# Antibody Fv variants against a bacterial DUF4160 domain-containing protein

The surface covered by the binder consisted of a helix, the loop leading into it and neighbouring strand residues of a bacterial DUF4160 domain-containing protein. The binder was an antibody Fv, with heavy (HC) and light (LC) chains numbered sequentially rather than by an antibody scheme.

Target sequence: MSPTVFRKAGYRFFFISREEERMHVHVVSADGEAKFWLKPNIELARNYRYPVPQLRYIKALIEEQYDELTGAWRGYFRR

Starting Fv: VH: QVQLKQSGAELMKPGASVKISCKATGYSITDYSIEWVKQRPGHGLEWIGEIDTDLRYINYNEKFKGKATLTADTSSNTAYMQLSSLTSEDSAVYYCARLFVVEVGGKLEYAFAFWGQGTSVTVSS VL: DIQLTQSPASLSASVGETVTITCRASGNIDNKLAWYQQKQGKSPQLLVYNANNLEDGVPSRFSGSGSGTQYSLKINSLQPEDFGNYYCQHLYTGLYTFGGGTKLELK

Predicted structure:
Amino acid sequence: MSPTVFRKAGYRFFFISREEERMHVHVVSADGEAKFWLKPNIELARNYRYPVPQLRYIKALIEEQYDELTGAWRGYFRR
Amino acid sequence: QVQLKQSGAELMKPGASVKISCKATGYSITDYSIEWVKQRPGHGLEWIGEIDTDLRYINYNEKFKGKATLTADTSSNTAYMQLSSLTSEDSAVYYCARLFVVEVGGKLEYAFAFWGQGTSVTVSS
Amino acid sequence: DIQLTQSPASLSASVGETVTITCRASGNIDNKLAWYQQKQGKSPQLLVYNANNLEDGVPSRFSGSGSGTQYSLKINSLQPEDFGNYYCQHLYTGLYTFGGGTKLELK
């Protein structure tokens, strides 16, 4: 099960439930999918089909919701 | 003024490696990705790949994986492309270019707005 | 990946004529298309982005049009400085692909 943390601008942000990794978030939309690390910095981990400018836009959305994302992570995974 | 200045022409032997530089002035290379393009007579323009130092992201055209290696040095504001195991098929002019982004009607739009002057690589056969 | 077919490959025209170069994509590219001019021995120069937006400093005799899979560059009232090579490029899905080019020669 991959619960949604939030949706914005046609993107779904979620965690993968089987996590043994560094704090991260997955994002999907009609255009592609990506994974970002949240700690120690917001960094691109994987990309499928997003052009770089779209990745920078997604990163900005993650920055806006950073406290929500990190709080949700701690609630799910205690990491 | 935004400028991309590339290193000079290279005459190379088969099997060698070459490293081409692309020095940016008028902006920081952390603000936009750097794109690399090959132009061989009769083959037009081919996109090789891109490097984005902010995202720490390098993306290659599959055709050039293993041939080209993209790096950057943000302290000197310079991007690099290394070509390995050179053959006559690598003889071409190589360009760096800056990807730019503009918002038009609520959508992001892209182009290669600034180009280096090109670097000629000739591989003797 | 989405390929671009550019036509014609070669075109001769006189000063004052109007010409059109076409670029067909193998799939929808959502207007993520640019046009470049390249003169002999020079770097490509951006003319049009987003299918129909002129880059600053490009003469208004140039115009881009199209949507979906079919795109065009039109040059009204050709000038001597307009001949050279023209390339379309899509910037869709993170892989940037150029058309094969069109050589525009002065008749």

All structures and outcomes here came from computation, and none from experiment. Each variant carried one substitution and was compared with the reference, meaning the best design up to that point. Binder residues are marked HC or LC, and the other numbered residues belong to the target.

## 1. HC L55→K

HC L55, in CDR-H2, lay against L55, R56 and K59 on the target helix. Predicted affinity following the change to lysine turned out far lower.

The variant could not be placed on the target with confidence. Lysine probably gave up a hydrophobic contact while bringing positive charge close to two basic target residues.

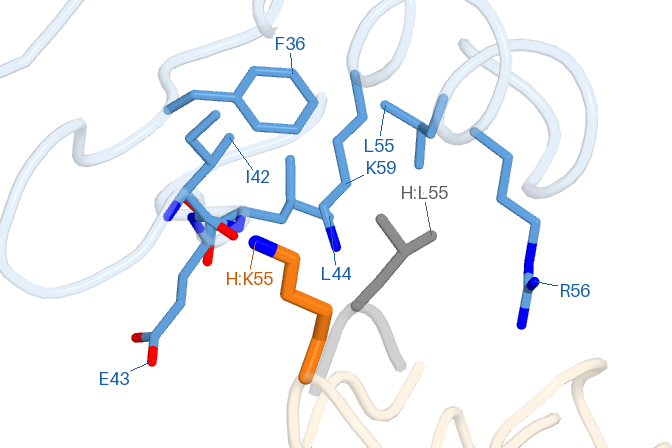
HC L55→K overlaid on the reference pose near target L55, R56 and K59, with the old side chain gray, the new one orange and target residues blue. Here and below, any dashes link polar atoms that lie close in one sampled model; only those that persist from model to model count as bonds in the text.

## 2. HC L99→F

HC L99, in CDR-H3, rested on P53 near the start of the target helix. The model indicated that phenylalanine greatly weakened the interface.

No reliable binding geometry emerged. Both side chains are hydrophobic, so shape was the likelier problem: a rigid ring may not have fitted the space that leucine filled beside the proline.

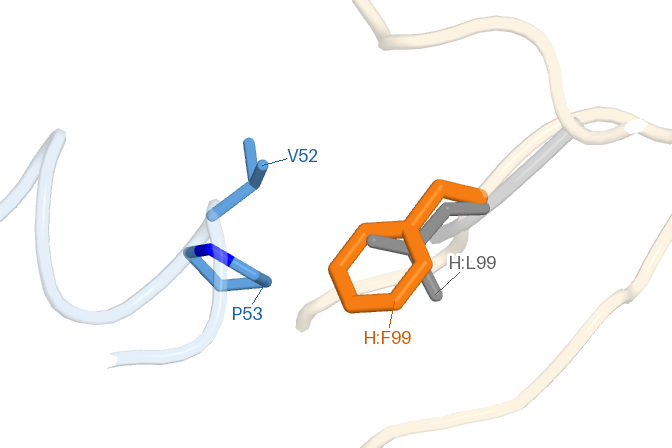
HC L99→F overlaid on the reference pose, with target V52 and P53.

## 3. LC G94→S

LC G94, in CDR-L3, only grazed the target loop at R49, Y50 and P51. Serine rendered the binder stickier toward the target in the prediction, and this variant became the reference.

LC S94 formed a backbone-to-backbone hydrogen bond with R49. Since that bond did not use the hydroxyl, the benefit was probably indirect. Serine is less flexible than glycine and may have held the backbone in a suitable conformation.

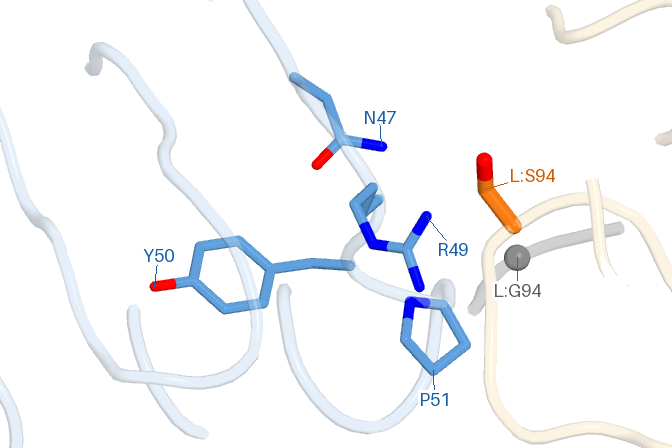
LC G94→S with target N47, R49, Y50 and P51.

## 4. HC E50→F

HC E50, in CDR-H2, touched V52 at the start of the target helix. The modelled interface after the change to phenylalanine was much less stable.

The complex had no dependable arrangement. Although valine usually suits a hydrophobic partner, the ring may have been too bulky here, or the glutamate may have helped to organise the surrounding binder loops.

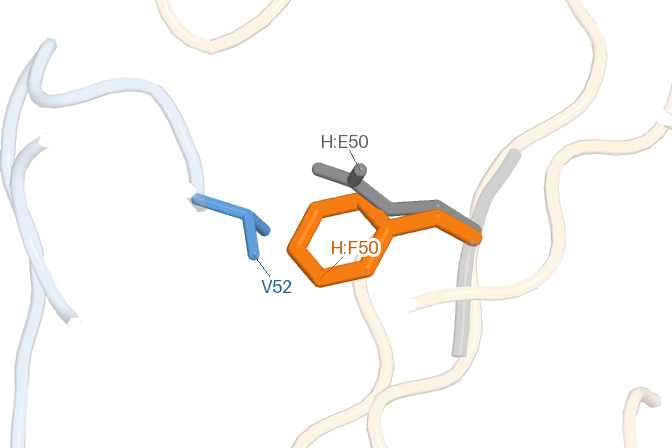
HC E50→F overlaid on the reference pose, with target V52.

## 5. LC Y96→M

LC Y96, in CDR-L3, packed against P51 and made a hydrogen bond to the backbone of V52. With methionine introduced, the predicted verdict for binding was severe impairment.

The model did not settle on a trustworthy complex. Methionine is hydrophobic, but it offers neither a flat ring to lay against proline nor a hydroxyl to reach the backbone. Either loss could have mattered.

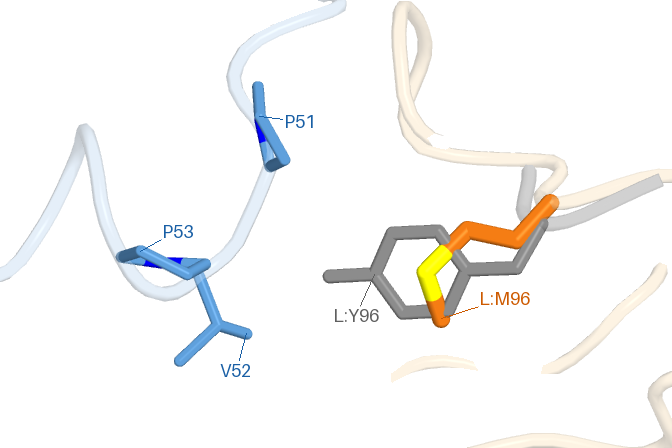
LC Y96→M overlaid on the reference pose, with target P51, V52 and P53.

## 6. HC S33→L

HC S33, in CDR-H1, made only marginal contact with V52 and R56. Computed affinity with leucine in its place came out much lower.

The position of the Fv on the target became uncertain. The serine's slight contact evidently did not guarantee spare room, and leucine may have crowded the helix or the binder residues around it.

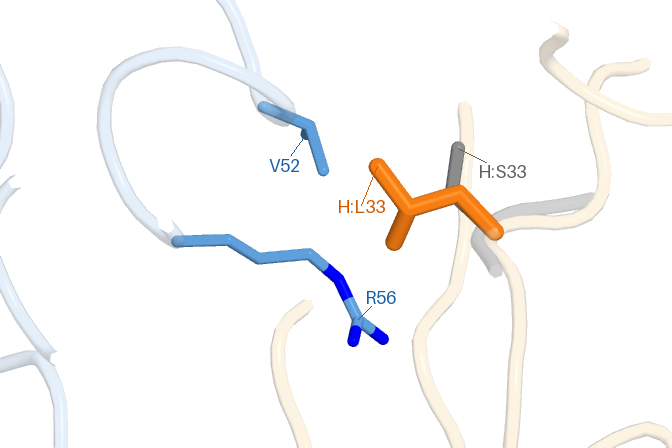
HC S33→L overlaid on the reference pose, with target V52 and R56.

## 7. HC D52→W

HC D52, in CDR-H2, sat against V52 and formed a salt bridge with R56. According to the model, tryptophan weakened the interface drastically.

No convincing binding mode was found. The substitution removed a countercharge for R56 and put the largest side chain where a short one had been. The contributions of charge and size could not be separated.

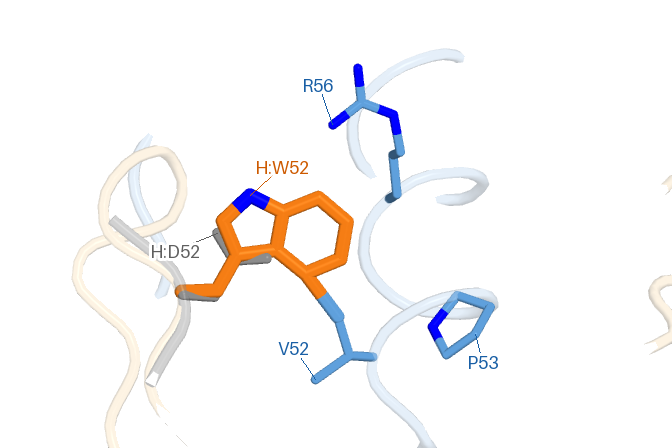
HC D52→W with target V52, P53 and R56.

## 8. LC S94→R

LC S94 held the backbone hydrogen bond to R49 in the target loop. Arginine was predicted to make the binder far less sticky toward the target.

Its contacts could not be assigned reliably. Arginine has the same backbone groups as serine, so the trouble presumably lay in its long, positive side chain, which could have been repelled by R49 or been hard to accommodate.

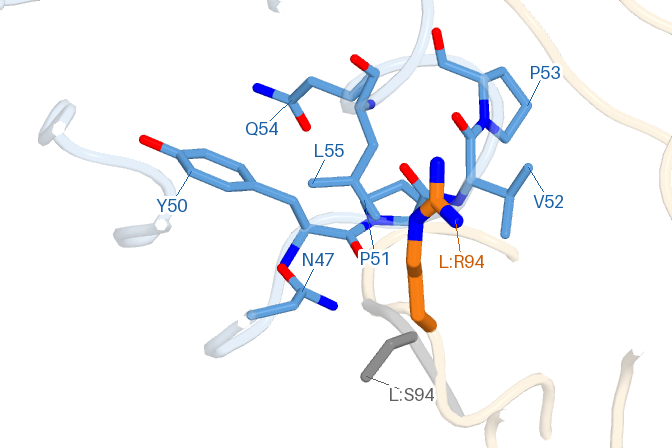
LC S94→R overlaid on the reference pose, with target N47, Y50, P51 and V52.

## 9. HC R56→Y

HC R56, in CDR-H2, formed a salt bridge with E43 on a target strand. After the change to tyrosine, the computed interface was considerably less stable.

The prediction gave no clear placement for the Fv. Tyrosine cannot supply a positive charge, and losing this ion pair may have loosened the binder's hold on the strand side of the site.

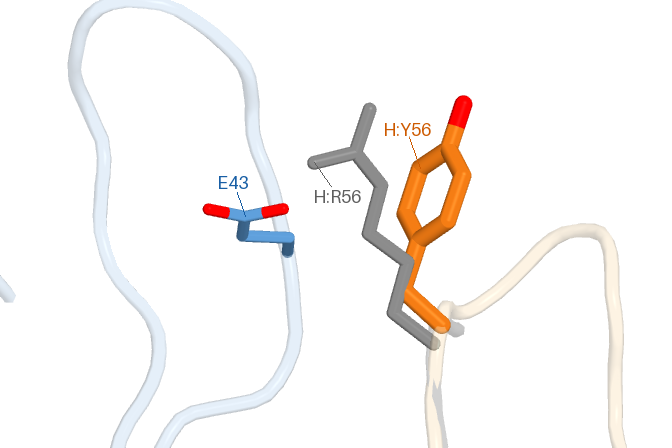
HC R56→Y overlaid on the reference pose, with target E43.

## 10. LC S94→E

The reference still had serine at LC 94, bonded through its backbone to R49. With glutamate introduced, the expected verdict for binding was essentially no change, and serine was kept.

LC E94 preserved the backbone bond and also packed against R49, although no salt bridge appeared. A fairly long side chain could therefore fit, which suggested that arginine's charge or still greater reach had been the difficulty in variant 8.

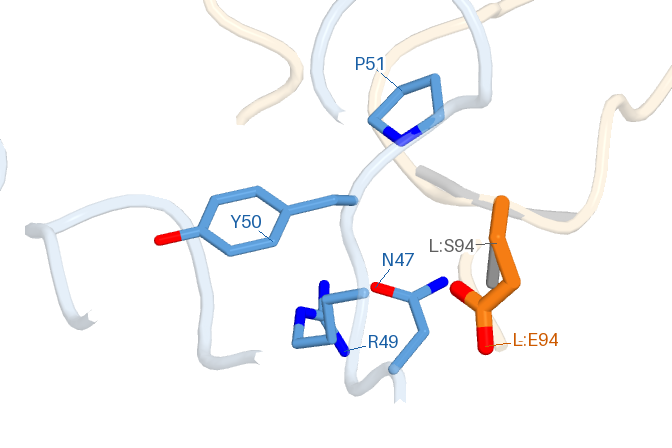
LC S94→E with target N47, R49, Y50 and P51.

## 11. LC Y96→H

LC Y96 lay on P51 and was hydrogen-bonded to the V52 backbone. Predicted affinity following its replacement by histidine was far lower.

No well-defined complex was obtained. Histidine has a ring and can form hydrogen bonds, but it is shorter and more polar than tyrosine. Together with the methionine result, this suggested that the position needed tyrosine's combination of ring surface and reach.

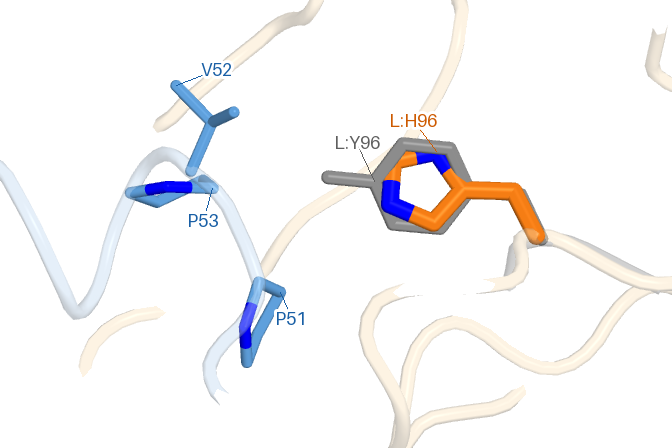
LC Y96→H overlaid on the reference pose, with target P51, V52 and P53.

## 12. HC D54→E

HC D54, in CDR-H2, packed against R56 and formed salt bridges with both R56 and K59. The model indicated that glutamate strengthened the interface. This variant, which also carried LC S94, became the reference.

HC E54 kept the packing on R56 and the bridge to K59, but lost the bridge to R56 and came near the like charge of E63. Elsewhere, HC L108 gained a contact with Q54. The extra methylene may have let the Fv settle better along the helix, though these mixed changes did not fully explain the gain.

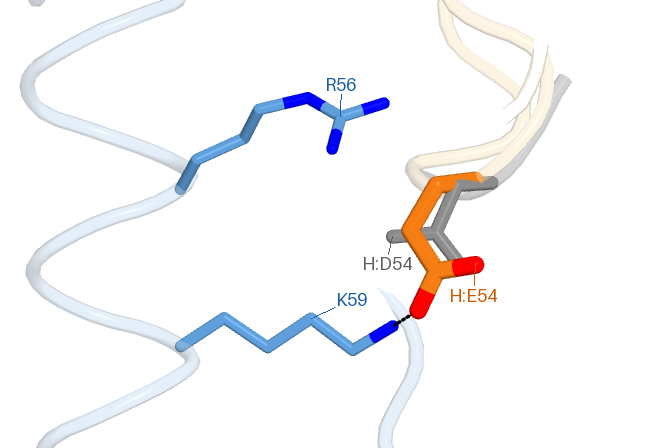
HC D54→E with target R56 and K59.

## 13. HC F100→L

HC F100, in CDR-H3, had no consistent contact with the target. In the model, leucine left the binder about as sticky as before, and phenylalanine was retained.

HC L100 did not engage the target either. Although both neighbours, HC L99 and HC V101, touched P53, this side chain probably pointed elsewhere, so a smaller hydrophobic residue made little difference.

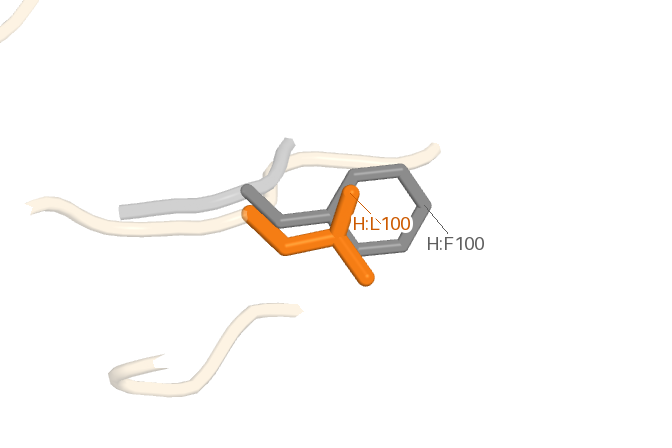
HC F100→L, with no target residue near enough to be drawn.

## 14. LC Y92→G

LC Y92, in CDR-L3, brushed the target loop residues D31, R49 and P51. The predicted interface after the change to glycine was much less stable.

The variant lacked a credible bound arrangement, and such faint contacts did not account for so large a loss. Removing the side chain may have left a gap in the binder or made CDR-L3 too flexible to present LC S94 and LC Y96 properly.

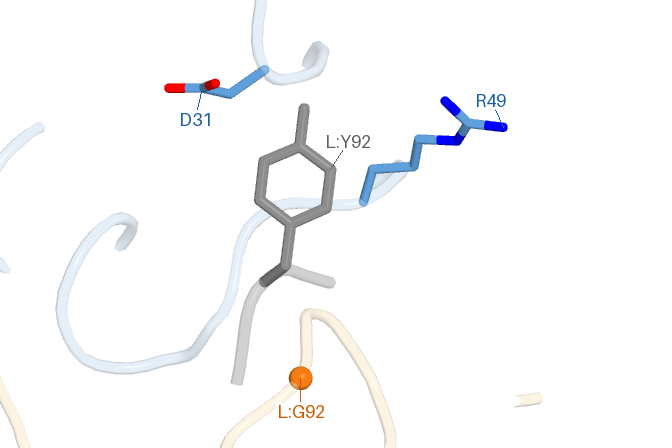
LC Y92→G with target D31 and R49.

## 15. HC G105→D

HC G105, in CDR-H3, made no persistent contact with the target. With aspartate introduced, the computed verdict for binding was little or no change, so glycine stayed.

HC D105 likewise remained clear of the target. The new carboxylate presumably faced solvent, where it had no partner to attract and little to disturb.

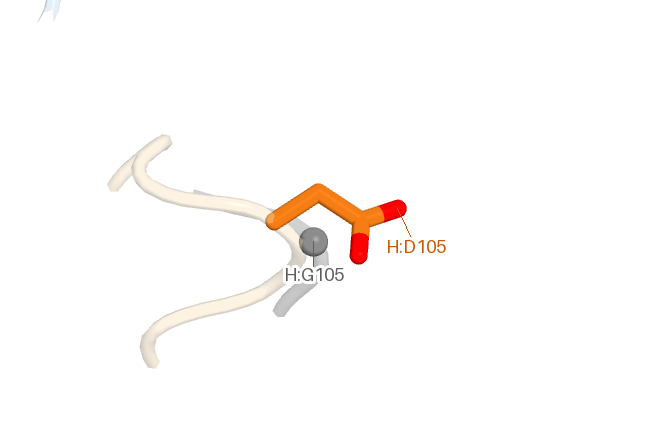
HC G105→D, with no target residue near enough to be drawn.

## 16. HC Y57→I

HC Y57, in CDR-H2, spanned strand and helix, packing on target L44, V52 and L55 and making a hydrogen bond to N47. Modelled affinity with isoleucine turned out far lower.

HC I57 still touched L44 and V52, but lost target L55 and the bond to N47. Contacts of HC Y110 with P51 and of LC S94 with R49 also disappeared. The shorter, nonpolar side chain apparently could not bridge the patch, and the fit seemed to loosen across both chains.

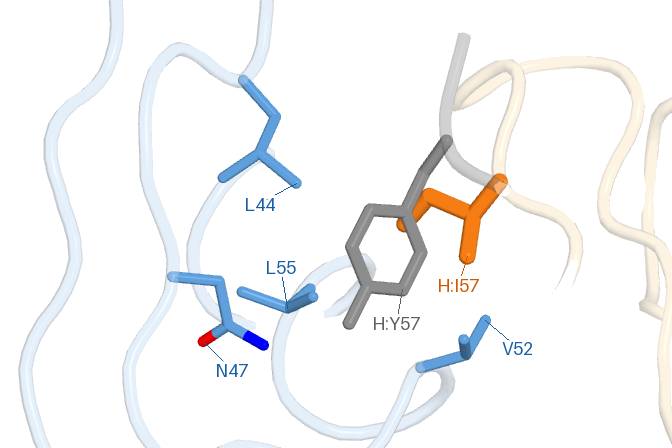
HC Y57→I with target L44, N47, V52 and L55.

## 17. LC Y92→I

LC Y92 lightly touched D31, R49 and P51. The model indicated that isoleucine left the interface about as strong as before, and the reference was unchanged.

LC I92 skimmed R49 and P51 and no longer reached D31. Neither the aromatic ring nor that contact appeared essential. Set beside the glycine variant, this suggested that the position needed a substantial side chain to support the loop.

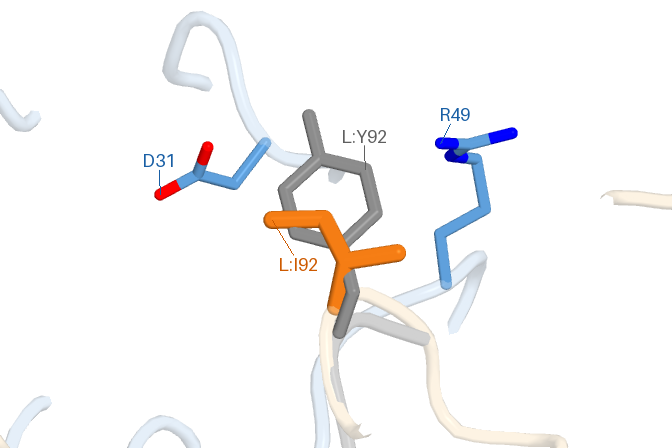
LC Y92→I with target D31 and R49.

## Final design

The best design combined LC G94→S and HC D54→E. Its predicted binding was far better than that of the starting Fv, and its interface was modelled with moderate confidence.

Final Fv: VH: QVQLKQSGAELMKPGASVKISCKATGYSITDYSIEWVKQRPGHGLEWIGEIDTELRYINYNEKFKGKATLTADTSSNTAYMQLSSLTSEDSAVYYCARLFVVEVGGKLEYAFAFWGQGTSVTVSS VL: DIQLTQSPASLSASVGETVTITCRASGNIDNKLAWYQQKQGKSPQLLVYNANNLEDGVPSRFSGSGSGTQYSLKINSLQPEDFGNYYCQHLYTSLYTFGGGTKLELK

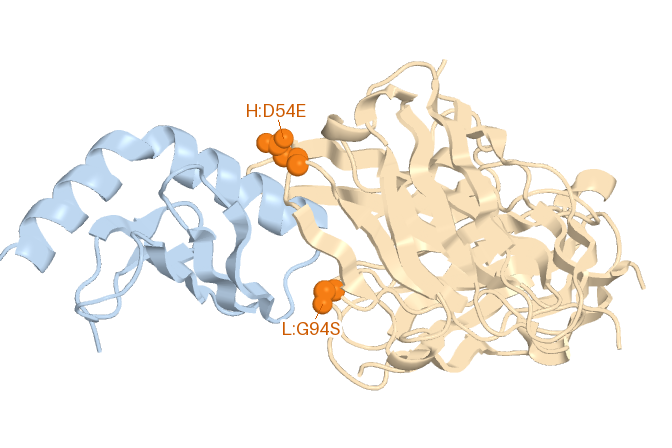
The whole final complex, with the target pale blue, the binder pale orange and the side chains that differ from the start as orange spheres.

## What the predictions favored at this site

The predictions favored close-fitting nonpolar contacts around target P51, V52, P53 and L55. Leucines at HC 55 and HC 99 and tyrosines at HC 57 and LC 96 all did much better than the replacements tried. HC V101, HC L108 and HC Y110 also covered P53 but were not varied.

Around this core, the model preferred complementary charges: HC D52 opposite target R56, HC E54 opposite K59 and HC R56 opposite E43. The backbones of HC T30 and HC D31 also held target R56. At the target loop, serine or glutamate at LC 94 allowed a backbone bond to R49, and LC 92 accepted tyrosine or isoleucine. HC 100 and HC 105 each tolerated a substitution without benefit.

The changes to avoid, by these predictions, were positive charge at HC 55 or LC 94, bulkier hydrophobic residues at HC 33, 50, 52 or 99, removal of the charge at HC 56, shorter replacements for the tyrosines at HC 57 and LC 96, and glycine at LC 92.